Tuning a nanobody against an Enterococcus faecalis DUF5067 protein

The starting design was a 124-residue nanobody set against a DUF5067 domain-containing protein from Enterococcus faecalis. Structures and outcomes here were all computed, not measured, with each effect resting on a structure prediction model's score for the interface.

Target sequence: MTVPDGVLKITEFQKGTSFDGKPIFYVLFDLTNNTKEAQDVQMLYSSFVSVSQNTGDTTEDLTYGIVNDSPIKDRIDMLNKKVNPGATVQAAYPYEFADETKPVTFTFRDSMFSMGDPIAVEEITIK

Starting nanobody: QVQLQESGGGLVQAGDSLRLSCAASGRTSSIYNMGWFRQAPGKEREFVAGIRWSSGSTHYADFVKGRFTISRDNVKNTVYLQMNSLKPEDTAVYYCAALSIYRDGGTFTLTNYWGQGTQVTVSS

Folding the sequences together gives this model.
């Protein structure tokens, strides 16, 4: 496996609803693959960032929110594709809220320097 | 943006020491990690050493085995790699790298920056 190398730009957050009516949010992002090989968009994104919520009594890792019909379907479909070396794609990751009333925690990881600990942790209120 | 400039490479004999420097300029306040990678001919670029900018915490590849030390100068935005007990297998182009997270209006840009590289050659 080559050293993960790229640019992740989170550009926007949007709210939505899962196929079964649960609240979700989308993370819209641009992703550049600077490695020598085509990379799965979803896997490369996940190598840079994970998302959780503190619900009071627990910390819950957020998982993929399944959607039936979305105005940003093309961005969501990008998660199932590979990004070629040197290319940039526009994608979106839907997450199901654990608690819609609480902030969301973004944990950024240092996959480049082989440091296991998070490099930054950010709390964002999705509006 | 961030620009990285390496210096200090050269030709040395096995057992010698060498100190590499990497000066960062531009939007340096967004740097979270800096460090060194190397690439020998015909091989993949590999991690050597890294330093967390805020805390000074360090991490080293296993092959370093205490021979190399990474350090920083926060005032000069410079990272150093002190390389001791050099071996012919340390021959490579050494690249400085920086990991940047820039926050702008509730959004984030996570970006890697690379220097141009400096050659280190260790003769037997």
């Amino acid at each position: 496996m080559t050293v993960p190398d790229g640019v992740l730009k989170i550009t926007e957050f949007q709210k939505g609803t899962s196929f079964d009516g649960k609240p979700i949010f989308y993370v819209l992002f641009d992703l550049t693959n600077n490695t020598k090989e085509a990379q799965d968009v979803q896997m490369l994104y996940s190598s840079f960032v994970s998302v959780s919520q503190n619900t009071g009594d627990t910390t819950e890792d957020l998982t993929y929110g399944i959607v039936n019909d979305s105005p940003i379907k093309d961005r969501i479909d990008m998660l199932n594709k590979k990004v070629n070396p040197g290319a940039t794609v526009q994608a979106a990751y839907p997450y199901e809220f654990a608690d819609e009333t609480k902030p969301v925690t973004f944990t950024f990881r240092d996959s480049m320097f082989s440091m296991g600990d998070p490099i930054a942790v950010e709390e964002i209120t999705i509006k | 943006q961030v620009q990285l400039q390496e210096s200090g490479g050269g030709l040395v004999q096995a057992g010698d020491s060498l100190r590499l420097s990497c000066a960062a300029s531009g939007r340096t306040s967004s740097i979270y990690n800096m460090g060194w990678f190397r690439q020998a001919p015909g091989k993949e670029r590999e991690f050597v050493a890294g330093i967390r900018w805020s805390s000074g915490s360090t991490h080293y590849a296993d092959f370093v085995k205490g021979r190399f030390t990474i350090s920083r100068d926060n005032v000069k935005n410079t990272v150093y790699l002190q390389m001791n007990s050099l071996k012919p297998e340390d021959t490579a182009v050494y690249y400085c790298a920086a990991l940047s997270i820039y926050r702008d209006g509730g959004t984030f840009t996570l970006t890697n920056y690379w220097g141009q590289g400096t050659q280190v050659t260790v003769s037997s």

Numbering runs sequentially along each chain and follows no antibody scheme. The nanobody's CDR3 lay along a target strand, where its F108 and L110 made backbone hydrogen bonds to the target's I10 and L8. Nearby, binder R103 formed a salt bridge with target E122. A second patch centred on the target loop carrying D110, M112 and F113, with F113 surrounded by the nanobody's N33, F37, F47 and A97. CDR2 reached the far end of that loop, while binder N112 and W114 hydrogen-bonded to target D5.

Every swap was made in the nanobody, and each design was compared with the best one so far, called the template.

1. G35V, in CDR1, was inferior to the starting design by the score. The glycine had only grazed target F113, and with valine the model could not place the nanobody with confidence. A branched side chain may have taken up room that the phenylalanine ring needed, though there was no reliable structure to confirm it.

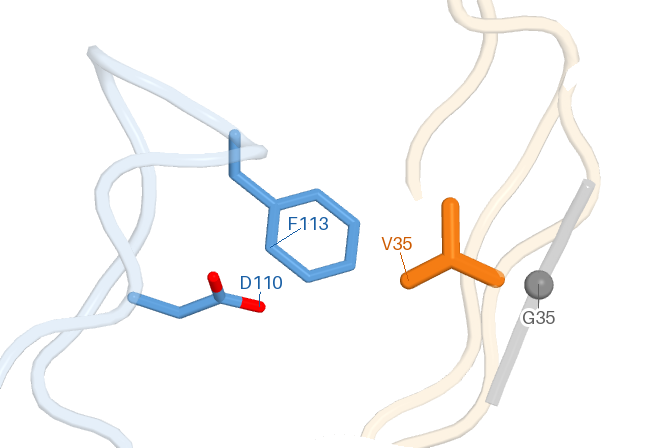
G35V near target D110 and F113, with the old side chain in gray, the new one in orange and target residues in blue. These views use one predicted model apiece and draw its polar contacts as dashes; the description keeps to bonds found in a majority of the models.

2. With N33E in CDR1 and L110F and N112G in CDR3, the design was less likely to bind, by the model. Binder N33 and N112 had hydrogen-bonded to target D110 and D5, and L110 had nestled against the target's F48 and F108. No dependable pose emerged. Glutamate beside an aspartate, a bulkier ring and a deleted side chain were all plausible causes.

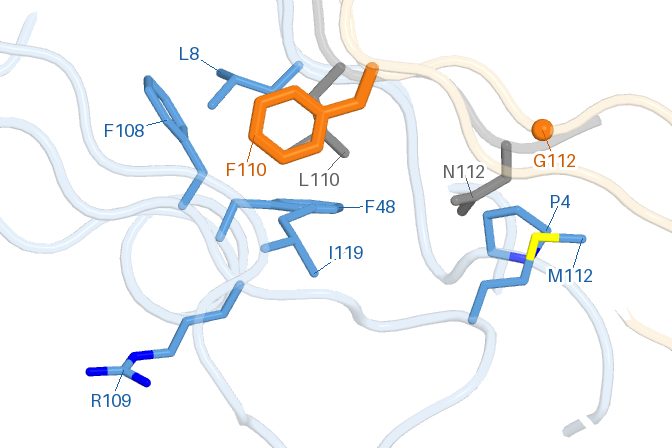
L110F and N112G, with target L8, F48, F108 and M112.

3. R52L and H59Q in CDR2, together with L99R in CDR3, were expected to reduce affinity. R52 and H59 had hydrogen-bonded to the target backbone at P118 and S114, while L99 lay against target D110 and I119. Leucine cannot make arginine's side-chain hydrogen bond, and a charge at 99 may have been hard to bury, but the uncertain pose left the cause open.

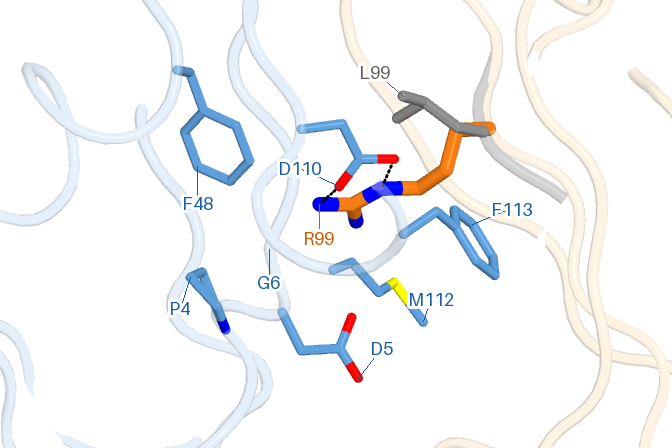
L99R, with target F48, D110, M112 and F113.

4. The modelled interface deteriorated with N33V and G35F in CDR1 plus T107M in CDR3. N33 and G35 had both bordered target F113, and T107 had rested on target I10 and T11. Again the placement was unreliable. Crowding at 35 would fit the earlier valine result, although valine at 33 also gave up the ability to hydrogen-bond with target D110.

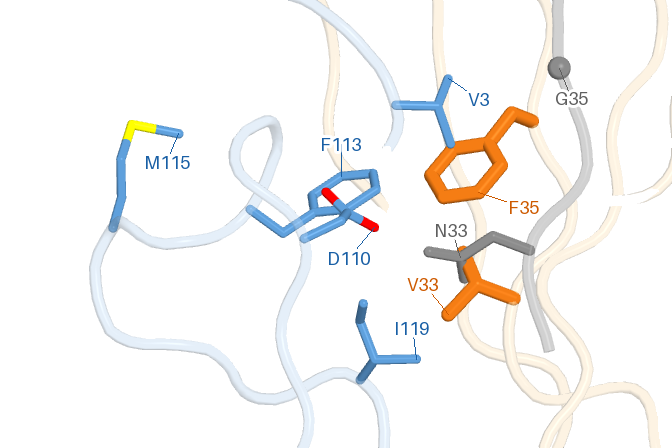
N33V and G35F, with target D110, F113 and M115.

5. G50L in CDR2 and A97H in CDR3 gave a design that was inferior by the score, so the starting design remained the template. G50 had brushed target F113 and M115, and A97 had sat against F113. The model settled on no convincing complex, perhaps because these small residues had been leaving a hollow for the target's ring.

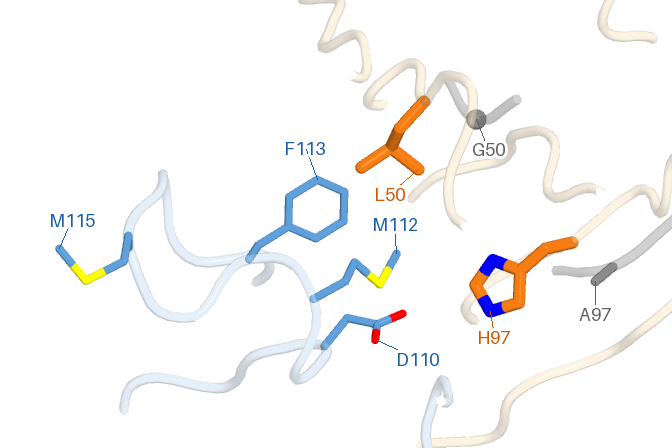
A97H and G50L, with target M112, F113 and M115.

6. N112H, in CDR3, was expected to enhance affinity, and this design became the template. Asparagine had hydrogen-bonded to target D5 and touched M112. Histidine kept the M112 contact, also lay against target V7 and D110, and moved its hydrogen bond to D110. Binder N33 lost its own bond to that aspartate. A ring offering both a broad face and a hydrogen-bond donor seemed to suit this mixed polar and greasy site.

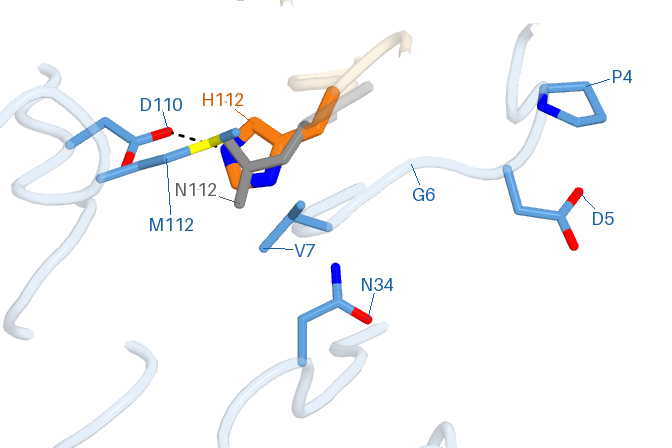
N112H, with target D5, V7, D110 and M112.

7. The modelled interface improved with two CDR3 swaps, G106V and T109E, and both were carried forward. Valine pressed against target F13, which glycine had hardly reached. Glutamate kept threonine's contact with target K9 and added V7. Its charge may have complemented the lysine, but no salt bridge appeared, and the gain could not be assigned to either swap alone. Meanwhile, the hydrogen bond to target D110 passed from binder H112 back to N33.

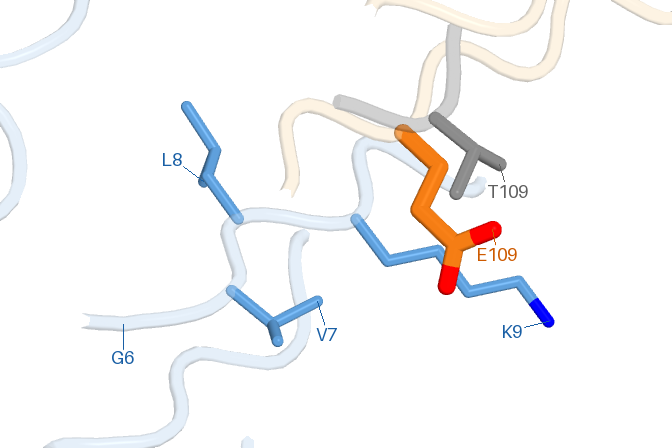
T109E, with target V7, L8 and K9.

8. V106N was superior by the score and entered the template. Asparagine stayed against target F13 and also reached I124, while binder E109 lost contact with target K9. Since the new side chain was polar and made no hydrogen bond to the target, the benefit may have come from its shape or its influence on the CDR3 backbone.

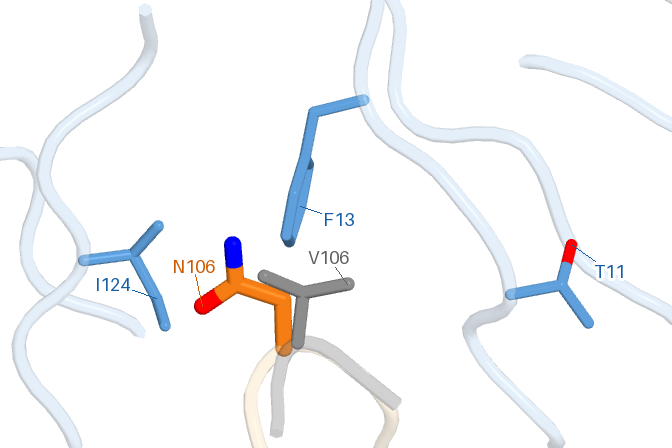
V106N, with target T11, F13 and I124.

9. Combining Y32F in CDR1 with N106V and T107V made the design more likely to bind, by the model, and it took over as the template. F32 kept tyrosine's contact with target I119 but left A120. Position 106 turned from target F13 and I124 toward K9. Where T107 had touched target T11, V107 lay against I10 and F13 and formed a backbone hydrogen bond with I10. Valine suits strands and nonpolar neighbours, so it may have tightened the pairing, although the three swaps shared the result. Binder R45 also picked up target V3.

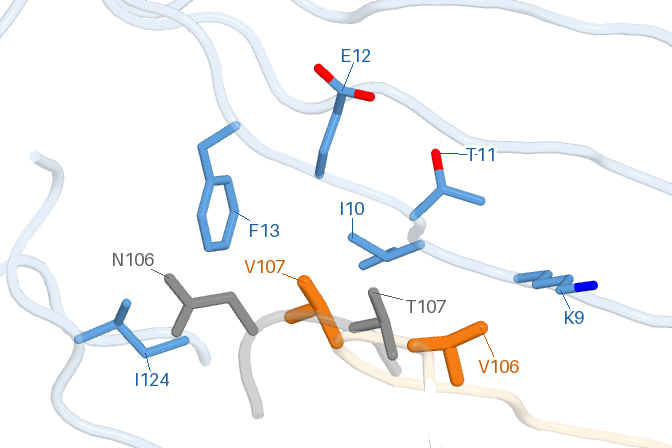
T107V and N106V, with target K9, I10, F13 and I124.

10. R103G, in CDR3, was expected to reduce affinity sharply. The salt bridge to target E122 disappeared, and glycine made no lasting contact in its place. Losing the charge pair was the simplest explanation, though glycine may also have made the loop floppier.

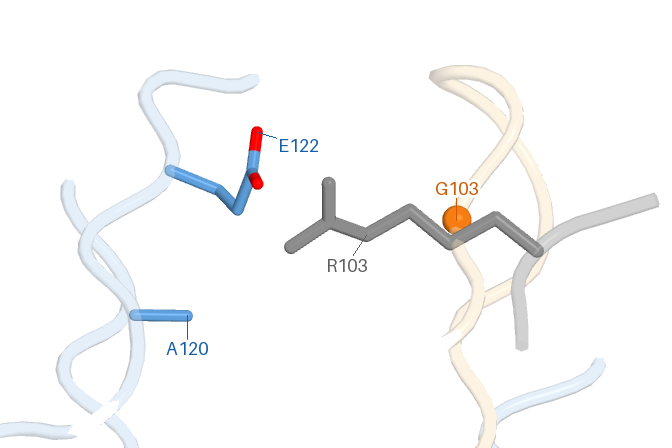
R103G, with target A120 and E122.

11. With V106M, the modelled interface deteriorated greatly. Methionine left target K9 for F13 and I124, and neighbouring binder V107 lost both its packing and its backbone hydrogen bond with target I10. Asparagine had touched the same two residues in design 8 and helped, so those contacts did not explain the drop. More likely, the long side chain disturbed the arrangement that V107 had since adopted.

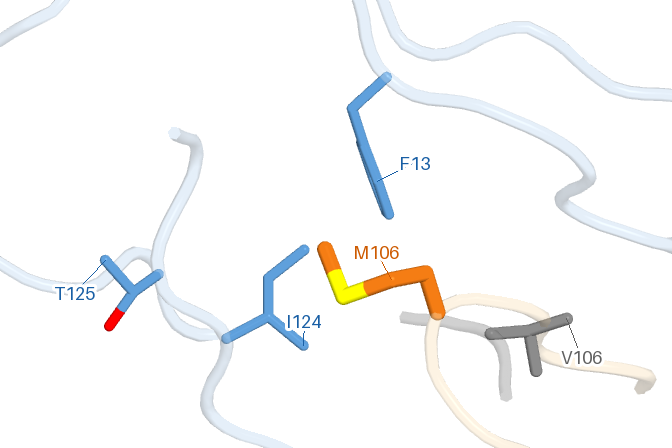
V106M, with target F13, I124 and T125, and the old binder laid onto the new pose.

12. G50S in CDR2 and F108I in CDR3 produced a design far inferior by the score. Serine made closer contact with target F113 than glycine had, while binder L99 lost touch with that ring. Isoleucine retained the backbone bond to target I10 and contact with the target's own F108, but no longer packed against I10 or I119. An underfilled hydrophobic site and crowding near F113 could each have contributed.

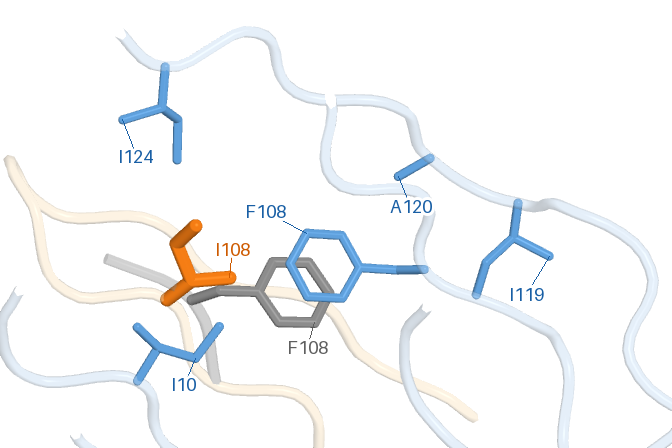
The binder's F108I, with the target's I10, F108 and I119.

13. V107S left the design much less likely to bind, by the model. Serine only skimmed target K9, I10 and T11, losing valine's contacts with I10 and F13 along with the backbone hydrogen bond. This single swap suggested that a branched, nonpolar side chain helped hold the backbone against the target strand.

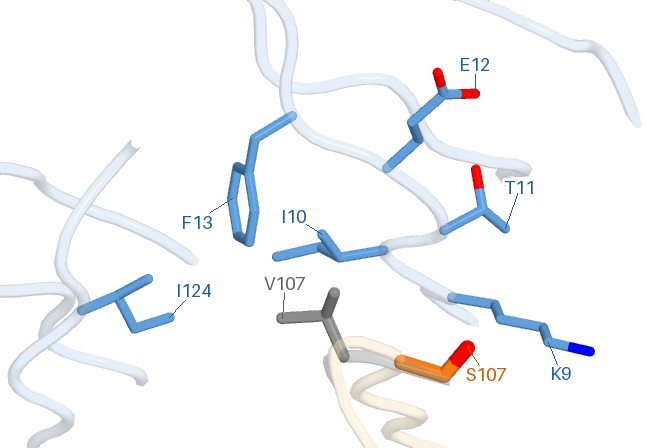
V107S, with target K9, I10, T11 and F13.

14. F32Y and H112N, both returns to starting residues, were expected to reduce affinity substantially. Tyrosine stayed on target I119 and added a hydrogen bond to its backbone. In the template, H112 had touched target P4, D5, F48, D110 and M112 and hydrogen-bonded to G6 and D110. Asparagine bonded to P4 and D5 instead and packed only against M112. Design 6 pointed to the lost histidine as one cause, without clearing tyrosine.

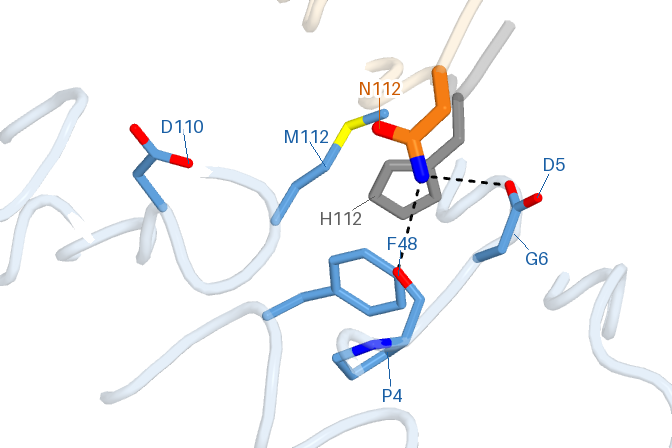
H112N, with target P4, D5, G6, F48, D110 and M112.

15. F32W was far inferior by the score. Tryptophan rested on target I119 just as phenylalanine had, so the local contacts did not explain the result. Elsewhere, binder W114 traded a hydrogen bond to the backbone of target P4 for one to D5, and R45 lost target V3. The latter also happened in designs 10 to 14, so it said little about tryptophan itself.

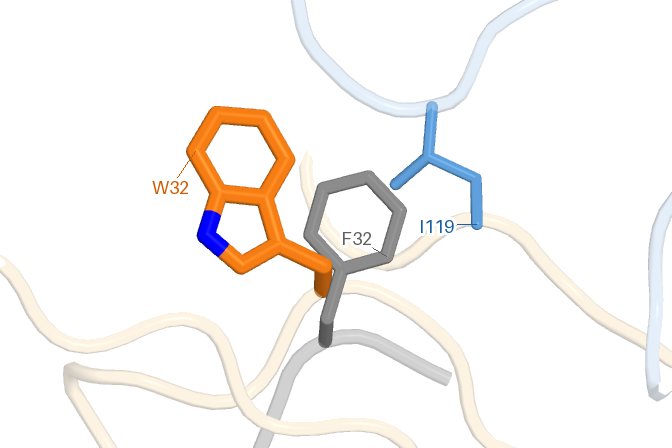
F32W, with target I119.

16. The modelled interface deteriorated markedly with A98S and E109D in CDR3. Alanine had been in marginal contact with target M112 and F113, and serine brushed only F113, while adjacent binder A97 lost M112. Aspartate touched target K9 as glutamate had. These small changes hardly accounted for so large a drop, though aspartate's poorer fit to strands may have mattered.

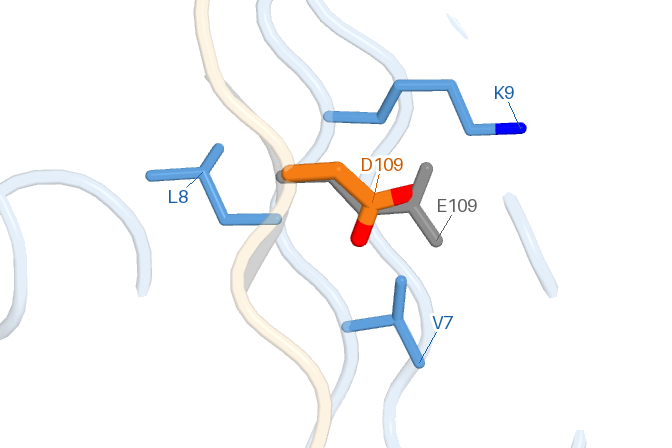
E109D, with target V7, L8 and K9.

17. F32Y and N33D in CDR1, with R52K in CDR2, made the design far less likely to bind, by the model. Tyrosine shifted from target I119 to A120, and aspartate stayed against target F113. Lysine kept arginine's contact with target M115 and added a hydrogen bond to the P118 backbone, and binder E44 gained a salt bridge with target K36. Those additions were not enough. Repulsion between binder D33 and target D110 was one possible cause, and the loss of F32 another.

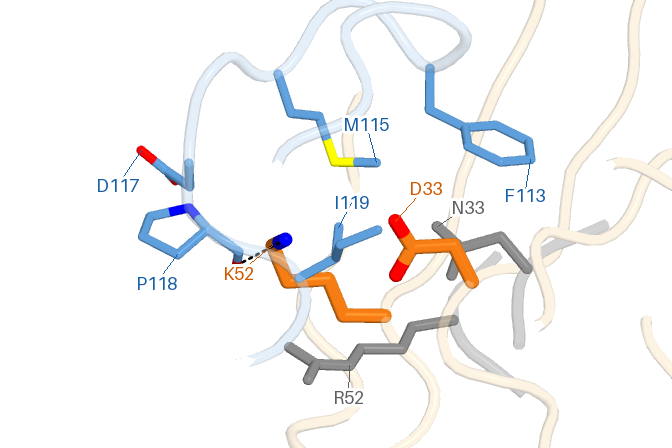
R52K and N33D, with target F113, M115, P118 and I119.

The best overall was design 9, which carried Y32F, G106V, T107V, T109E and N112H. It had a confidently predicted interface and was far superior to the starting design by the score.

Final nanobody: QVQLQESGGGLVQAGDSLRLSCAASGRTSSIFNMGWFRQAPGKEREFVAGIRWSSGSTHYADFVKGRFTISRDNVKNTVYLQMNSLKPEDTAVYYCAALSIYRDGVVFELTHYWGQGTQVTVSS

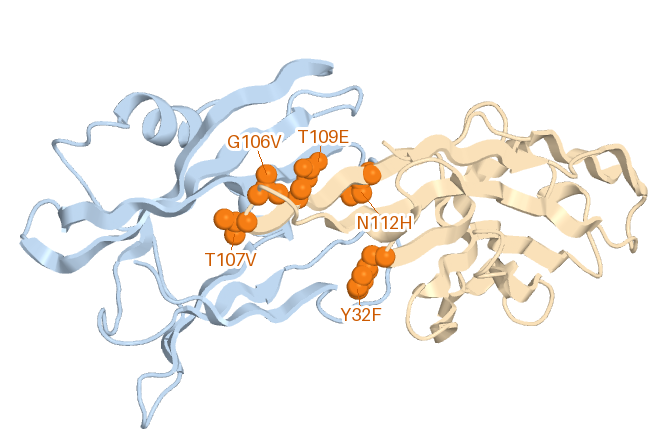
The final complex, with the target in pale blue, the binder in pale orange and side chains that differ from the start as orange spheres.

For this target, the predictions favored a CDR3 paired backbone to backbone with the strand running from G6 to I10. That stretch of the binder did best with a branched nonpolar V107, an aromatic F108 among the target's I10, F108 and I119, and an aliphatic L110 against F48, although 108 and 110 were only changed alongside other positions. Single swaps supported two flanking residues: histidine at 112, reaching target D110 and M112, and a positively charged R103 opposite target E122. The preference at binder 106 seemed to depend on its neighbours, with valine clearly ahead of methionine once V107 was present. E109 was retained beside target K9, but its contribution was never isolated.

Around target F113, the predictions favored keeping the binder's aromatic F37 and F47, which were never varied, and leaving G35, G50 and A97 small. Phenylalanine was the best-supported choice at binder 32, against target I119. The changes to avoid were added bulk around target F113, tryptophan at 32, serine at 107, loss of the arginine at 103 and, more tentatively, an acidic residue at 33 near target D110.